Designing a minibinder against MinC

The target is the probable septum site-determining protein MinC from Dethiosulfovibrio, or possibly one domain of it. MinC proteins help bacteria control where they divide.

Target sequence: MLQEKANEDMVILKGQGSLLRLLLSVDGPLEIVLSQARKALEKASSMIGDIGIVLETDSRRLDGISIVRILEDLIWPMSLNVKYWKSEDRESLLLLRRSGFSLEDDTSSGENICTGEPLVVDRSLRSGQKVVHDGDVLILGSVHDGSEVLASGNICVFGKLQGLAHAGSQGDDRRFIAVDSFMARQVRIGCRVSNEMAQSEQHWWGRPVIISIERGSFLVTERK

The site spans a helical region of the target, including V68, W76 and L95, and a region of strands and loops, including L138, F158 and F176. The binder has 63 residues, arranged mainly in two helices.

Starting binder sequence: MRSSEEELIALFRLFYNASRRLLRSADRAGVSPEKQEKVKRALRDAFSELRRALEELEEEEDR

Backbone model:
């Protein structure tokens, strides 16, 4: 169960969906804000784990030194899994983007569920239909032969999976695919493609399974 | 800011991401906690040296 964390003066820590938002206030020297952030994260250590973080730097002007200080003094010591950065300062956003950091994209929010939020599809996908989402995808229905689901995150299918499912579509091998009835000839996770799962006589064919990558190989676990 | 600063920042990002992956892989492979801590410390030391290099670049620009 995610808890909304009590704030320190300069730091707000708030759960949102599958992500944890960490706001570093512009009010105060960066050094002090980072120290308060470490203390807040230590108090919430049972929540942190490998949860995805949206790191918000408010309107603070970031330069190379300040970005590296955030990496060295906060992200590294707390082992944070920072998925996205968010800044209200335009020049800071440009520097982050040019330096290869992922940013929370407001344009995607206008046409899709917010970046990092699960996309819920409350129907089956028919032949010729394709869902592409930057985040987790939940299908409340079946993925029929000839249909496709691509998610940068995890994929859950509450029905039959006969079509193509690609979790971790940007190369993230840590993602999984969970299905109620596994009937797909091929699945993809990260950069991995499974042809061995096309065997129709596997004992988990038609069964509820979770598919993941373990030690570089596909692992199929039957759900109960 | 210019391509050298942006490139150095990108290297810090890649260094952290690679280090994080390395440490998690070592843990899954059963590398001893002692050896993991040694590697973690060495990686942190290297990170700090790269930070100092960036600070030196900014000092030169201010001249």
């Amino acid at each position: 169960m995610l808890q909304e964390k009590a704030n320190e003066d300069m730091v707000i820590l708030k759960g949102q969906g599958s992500l944890l938002r960490l706001l570093l206030s512009v009010d105060g020297p960066l050094e002090i804000v980072l120290s308060q952030a470490r203390k807040a994260l230590e108090k919430a250590s049972s929540m942190i784990g490998d949860i995805g973080i949206v790191l918000e730097t408010d309107s603070r002007r970031l330069d190379g030194i300040s970005i590296v200080r955030i990496l060295e003094d906060l992200i590294w010591p707390m082992s944070l899994n920072v998925k996205y950065w968010k800044s209200e300062d335009r020049e800071s956003l440009l520097l982050l983007r040019r330096s290869g950091f992922s940013l929370e994209d407001d344009t995607s929010s206008g046409e899709n569920i917010c970046t990092g939020e699960p996309l819920v599809v409350d129907r089956s996908l028919r032949s010729g239909q394709k869902v592409v989402h930057d985040g987790d995808v939940l299908i409340l229905g079946s993925v029929h032969d000839g249909s496709e689901v691509l998610a940068s995150g995890n994929i859950c299918v509450f029905g039959k999976l006969q079509g193509l499912a690609h979790a971790g579509s940007q190369g993230d091998d840590r993602r999984f695919i969970a299905v109620d009835s596994f009937m797909a000839r091929q699945v993809r996770i990260g950069c991995r493609v499974s042809n061995e799962m096309a065997q129709s006589e596997q004992h988990w064919w038609g069964r509820p399974v979770i598919i993941s990558i373990e030690r570089g190989s596909f692992l199929v676990t039957e759900r109960k | 800011m210019r391509s050298s600063e942006e490139e150095l920042i990108a290297l810090f990002r890649l260094f952290y991401n690679a280090s994080r992956r390395l440490l998690r892989s070592a843990d899954r492979a059963g590398v001893s906690p002692e050896k993991q801590e040694k590697v973690k410390r060495a990686l942190r030391d290297a990170f700090s040296e790269l930070r100092r290099a960036l600070e030196e670049l900014e000092e030169e620009e201010d001249r």

Every structure here is computed, and each sequence change is judged by how its modelled interface fares, with nothing measured. Each step makes substitutions in the baseline, the best binder so far. At first this is the starting design, which cannot be placed on the target with confidence.

1. Were the binder to carry R20Q and R24K, how would it fare against the baseline? It is predicted to be about level. Both positions lie in the binder's first helix, where one arginine becomes neutral but stays polar and the other keeps its positive charge as lysine. Neither binder has a reliable placement, so there are no contacts to compare. The baseline stays.

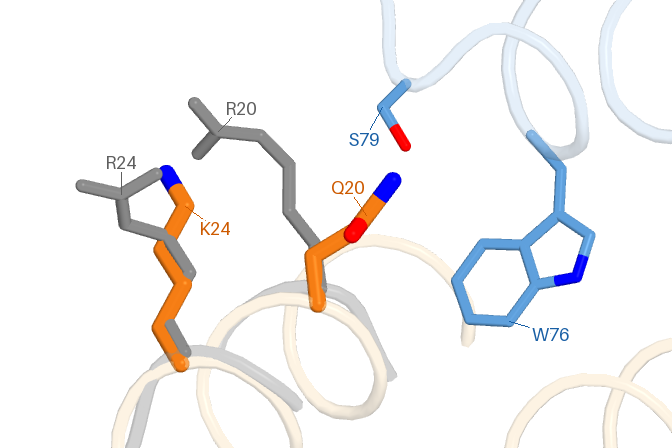
R20Q and R24K near target W76 and S79, with the old binder overlaid on the new pose; in all close-ups, old side chains are gray, new ones orange and target residues blue. Throughout, dashed lines are the polar contacts of just the one model drawn; some don't hold up in repeat predictions, and the text doesn't count them.

2. Is the binder worse after R13K? Yes, it is predicted to bind less well. Lysine preserves the charge at this first-helix position but lacks arginine's flat guanidinium group, which can donate several hydrogen bonds at once. That may matter, though with the placement uncertain before and after, no contact confirms it. R13 is kept.

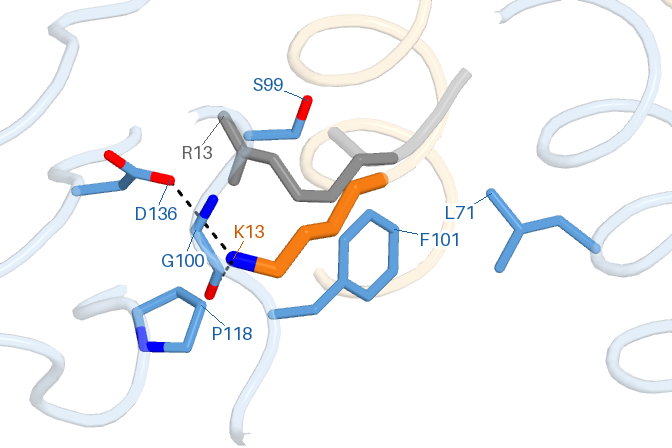
R13K with target S99, G100 and F101 among the residues drawn, the old binder overlaid on the new pose.

3. Is the variant with I9L and R20Q a weaker or stronger partner for the target? Apparently neither, in the prediction. It does have a defined placement, which the baseline lacks. In the binder's first helix, L9 rests against target I67, L95, S99 and F101, a largely hydrophobic patch, while Q20 lies against target W76 and hydrogen-bonds to the backbone of L80. These plausible contacts bring no clear gain, and neither substitution is carried forward.

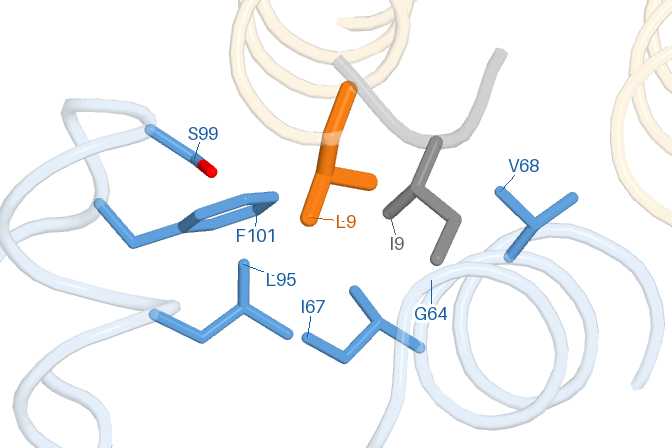
I9L among target G64, I67, V68, L95, S99 and F101.

4. Is R20L likely to harm binding? Yes, the prediction is worse than for the baseline. Leucine removes both the charge and the hydrogen bonding of the side chain. Since the variants with glutamine here hold level, the position may prefer a polar residue, but neither this variant nor the baseline is placed firmly enough to show why. R20 stays.

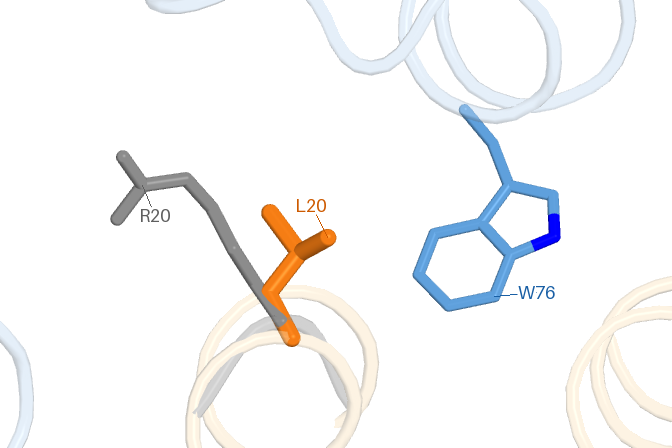
R20L beside target W76, with the old binder overlaid on the new pose.

5. How is the outcome of A10G with R20Q best described? Predicted binding is essentially unchanged. Glycine removes a methyl group from the binder's first helix and generally makes a helix more flexible, while glutamine again removes a charge. With no dependable placement for either binder, contacts cannot explain the tie. The baseline stands.

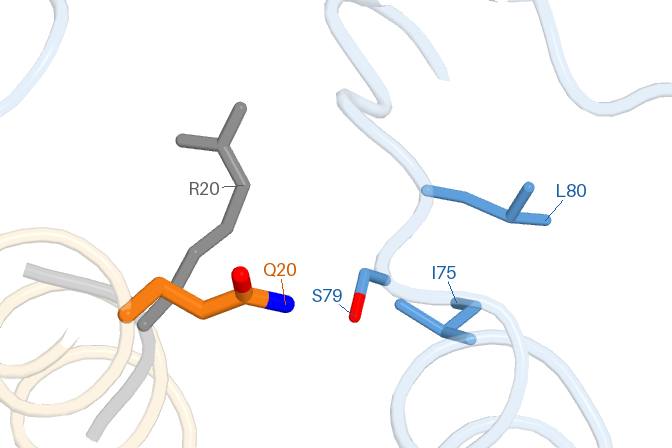
R20Q near target I75, S79 and L80, with the old binder overlaid on the new pose.

6. Can the E5V variant out-bind the baseline? No, the prediction is a tie. A negative side chain near the start of the binder's first helix gives way to a small, branched hydrophobic one. The binder's position on the target remains unresolved, and E5 is retained.

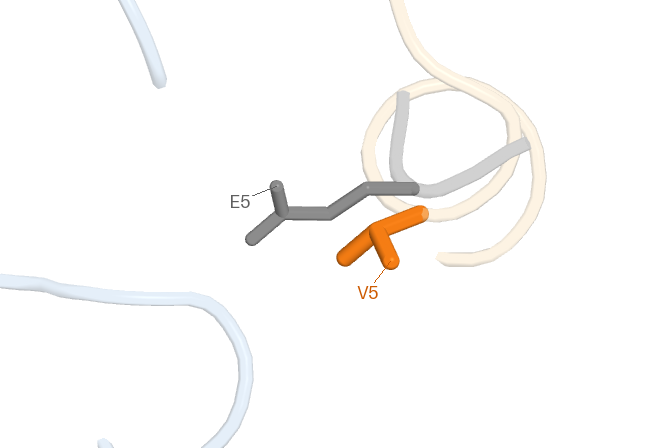
E5V with the old binder overlaid on the new pose and no target residue close enough to be drawn.

7. Were the binder to carry A10P and R28H, how would it compare with the baseline? It is expected to be roughly on par. Both lie in the first helix, where proline would tend to break backbone hydrogen bonding and histidine would give up most of arginine's charge. Neither binder settles convincingly on the target, so the tie is weak evidence that a formed interface would tolerate proline. Both substitutions are dropped.

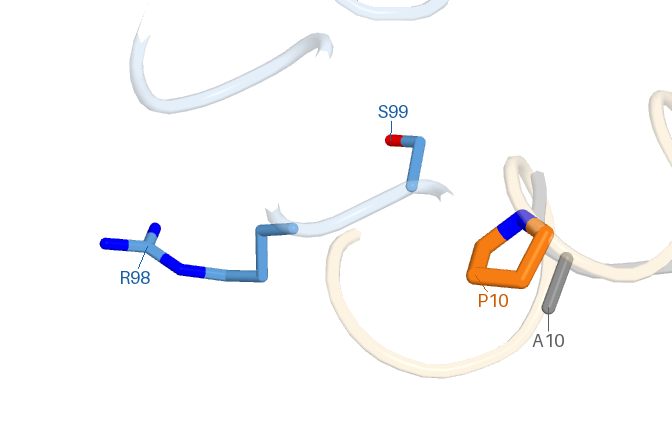
A10P near target R98 and S99, with the old binder overlaid on the new pose.

8. Is the binder worse after L22I and R28K? No, it is predicted to bind better. The uncertain placement gives way to a defined one, in which binder I22 sits against target L138 and binder K28 makes no persistent contact. Isoleucine branches closer to the backbone than leucine and may fit this hydrophobic strand surface better. The two first-helix substitutions arrive together, however, so neither can take the credit alone. Both enter the baseline.

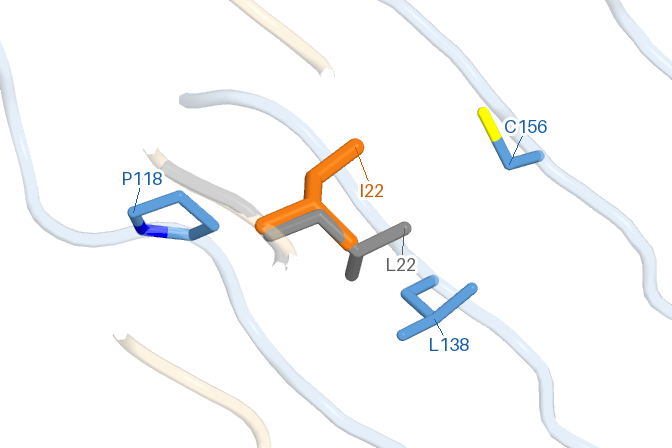
L22I with target P118, L138 and C156, the old binder overlaid on the new pose.

9. Is the variant with R2Q and I9F a weaker or stronger partner? Much weaker, according to the prediction. In the baseline, R2 in the binder's opening loop hydrogen-bonds to the backbone of target R98, and binder I9 nestles among target G64, I67, L95, S99 and F101. The variant no longer has a trustworthy placement. A rigid phenyl ring may be too bulky for a patch that accommodates isoleucine or leucine, although the loss of R2 could contribute. The baseline stays.

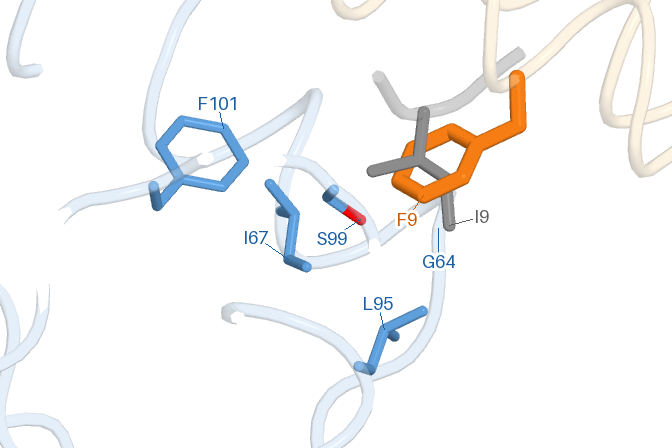
I9F with target G64, I67, L95, S99 and F101.

10. Is Y16F likely to harm binding? No, it is predicted to help. Y16, in the binder's first helix, lies against target I75 and W76 and hydrogen-bonds to the backbone of L80. F16 gives up that bond, keeps both neighbors and also reaches target L71, which suggests that a wholly nonpolar ring suits this hydrophobic spot. Elsewhere, the backbone of binder R2 gains a hydrogen bond to target R215, and binder I22 meets target C156. Binder R20 trades a salt bridge with target D50 and contact with N81 for contact with W76, while binder L11 leaves target F176. Y16F joins the baseline.

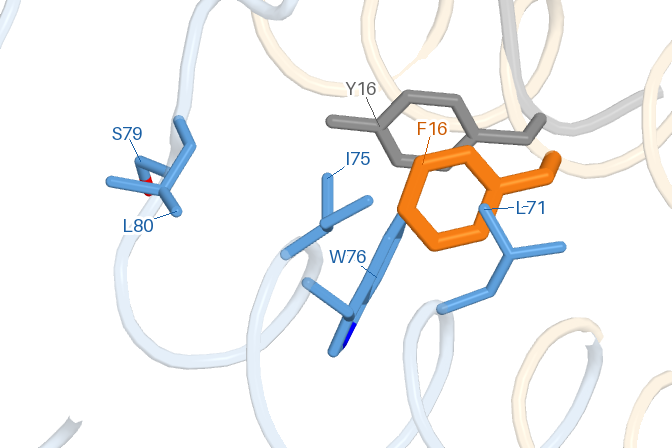
Y16F with target L71, I75, W76, S79 and L80.

11. What is the binding outcome of L11I with R21Y? Predicted binding is severely impaired. In the binder's first helix, L11 touches target S212, whereas I11 touches F176 and I210. Binder R21 rests on target P118 and forms a salt bridge with D136, while Y21 does neither and meets V120. The whole binder shifts, gaining some contacts but losing others, including binder F12 with target E72 and binder E7 with target E214. The missing salt bridge is a plausible cause, but the new branching at position 11 cannot be ruled out. Neither substitution is kept.

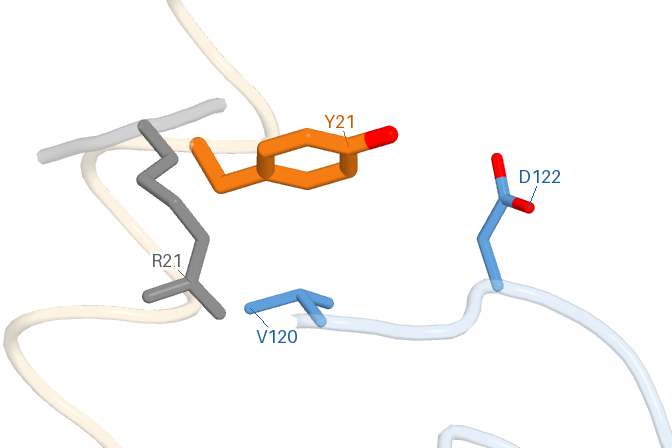
R21Y near target V120 and D122, with the old binder overlaid on the new pose.

12. Can the variant with L14E and R44E out-bind the baseline? Yes, by a wide predicted margin. L14, in the binder's first helix, simply lies against target R175 and F176. E14 keeps the F176 contact and adds a salt bridge with R175 and a hydrogen bond to target N154. In the binder's second helix, R44 has no lasting contact, whereas E44 rests against target W76 and hydrogen-bonds to it. Each glutamate appears to find a polar partner that the old residue left unused, though their separate shares are unknown. Both are carried forward.

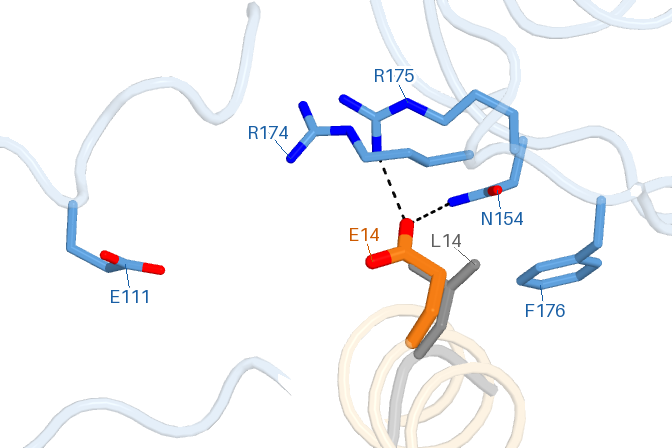
L14E with target E111, N154, R174, R175 and F176.

13. Were the binder to carry R2L and S4L, how would it fare? Probably on par with the baseline, by prediction. Binder L2 leans on target R98 but loses the hydrogen bonds that R2 makes with the R98 backbone and with R215. Binder S4, at the start of the first helix, only grazes target E214 and R215, whereas L4 sits against E214. Binder E7 also gains contact with target R215. Added packing may offset the lost bonds, and the baseline is unchanged.

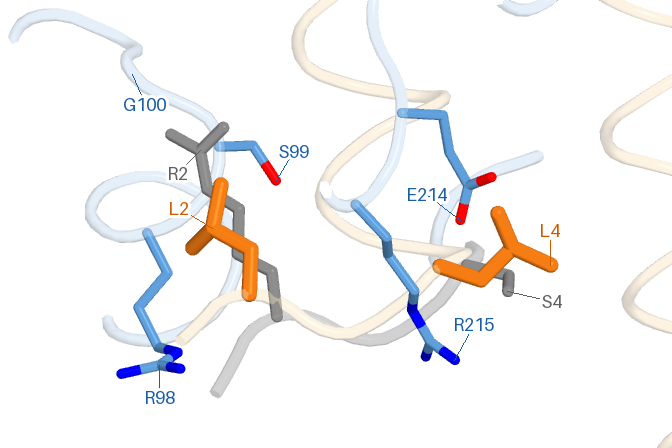
R2L and S4L with target R98, S99, G100, E214 and R215.

14. Is the binder worse after A18S? No, it is predicted to bind about the same. A18, in the binder's first helix, touches target F176. Serine keeps that contact and adds hydrogen bonds to target D136 and N154, and binder S4 and E58 gain hydrogen bonds elsewhere. A hydroxyl must shed water to make such bonds, which may cancel their benefit. A18 stays.

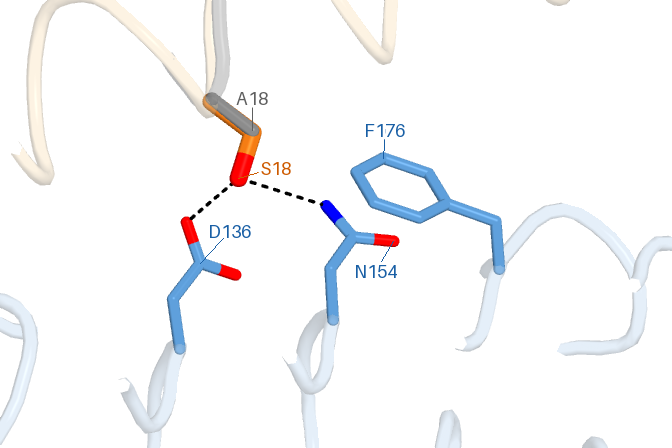
A18S with target D136, N154 and F176.

15. Is the E58I variant a weaker or stronger partner? Neither, as modelled. E58, late in the binder's second helix, touches target I65 and lies near the like-charged D63. Isoleucine keeps the I65 contact and removes that apparent repulsion. The lack of a gain suggests that the repulsion costs little, perhaps because water screens it. E58 is retained.

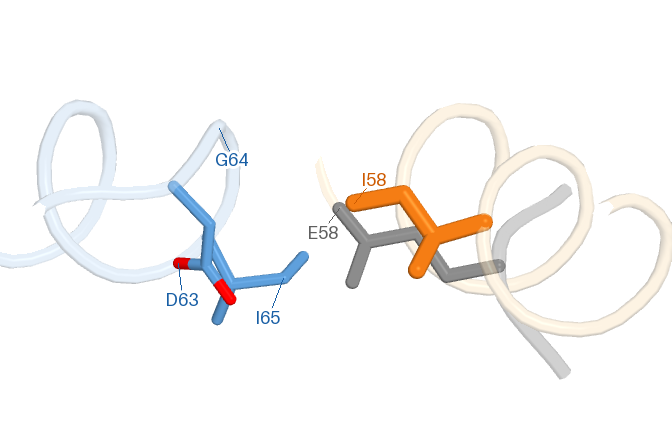
E58I beside target D63, G64 and I65.

16. Is A18D likely to harm binding? Yes, it is predicted to be harmful. Like alanine, binder D18 touches target F176, and it adds contact and a hydrogen bond with N154 and a salt bridge with R175. But the binder shifts. Its A26 and V31 reach target F158, while its R2, E7 and L11 lose contacts with target R215, E214 and S212, respectively. Since serine is tolerated, the trouble may be aspartate's greater size or its charge, close to target D136 and binder E14. The baseline stands.

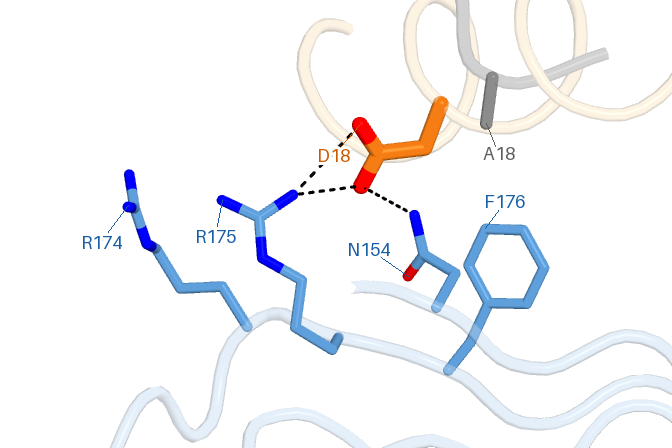
A18D with target N154, R174, R175 and F176.

17. How does E58D affect binding? The prediction is essentially unchanged. The shorter aspartate makes no consistent target contact, losing both the packing against I65 and the closeness to D63. With glutamate, isoleucine and aspartate all faring alike, binder position 58 seems to contribute little. The baseline stays.

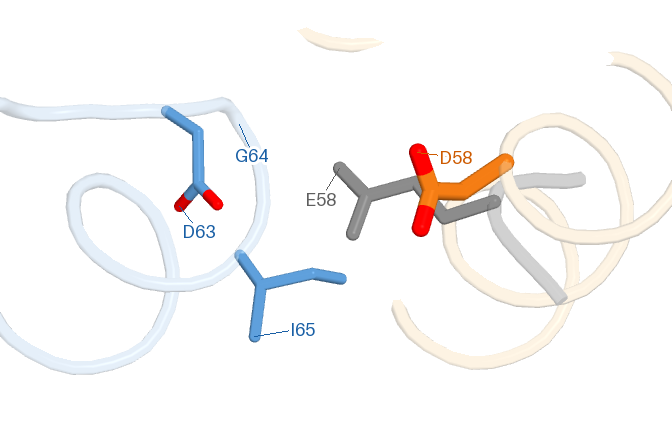
E58D with target D63, G64 and I65.

The best design is the one from step 12, carrying L14E, Y16F, L22I, R28K and R44E. It is predicted to bind far better than the starting design, and its interface is modelled with confidence.

Final binder sequence: MRSSEEELIALFREFFNASRRILRSADKAGVSPEKQEKVKRALEDAFSELRRALEELEEEEDR

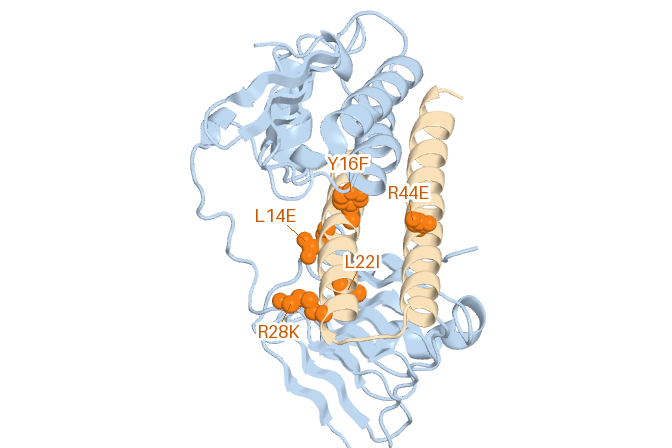
The final complex, with the target pale blue, the binder pale orange and the side chains that differ from the start as orange spheres.

The predictions favor a binder that lays hydrophobic side chains across both regions of the site. On the target's helices, they favor an aliphatic residue at binder position 9, against L95 and F101, and phenylalanine over tyrosine at 16, against L71, I75 and W76. On the target's strands, the best design sets I22 against L138 and C156, and L11 and F15 against F176. Its second helix adds untested packing, with V39 and L43 on target F158 and F47 on target W76.

Around these patches, the predictions favor polar residues with matching partners. Binder E14 pairs with target R175 and N154, and binder E44 with target W76, a combination tested only together. Binder R21 pairs with target D136, R13 hydrogen-bonds to the backbone of target S99 and G100, and R20 to that of target L80. Binder position 18 does best small and uncharged, while 58 is tolerant.

The predictions disfavor aspartate at binder position 18 and, on evidence from uncertain placements, lysine at 13 and leucine at 20. They strongly disfavor R2Q with I9F and L11I with R21Y, without showing which member of each pair is responsible. Extra hydrogen bonds or salt bridges alone do not ensure better predicted binding, especially when they come with a shift that costs contacts elsewhere.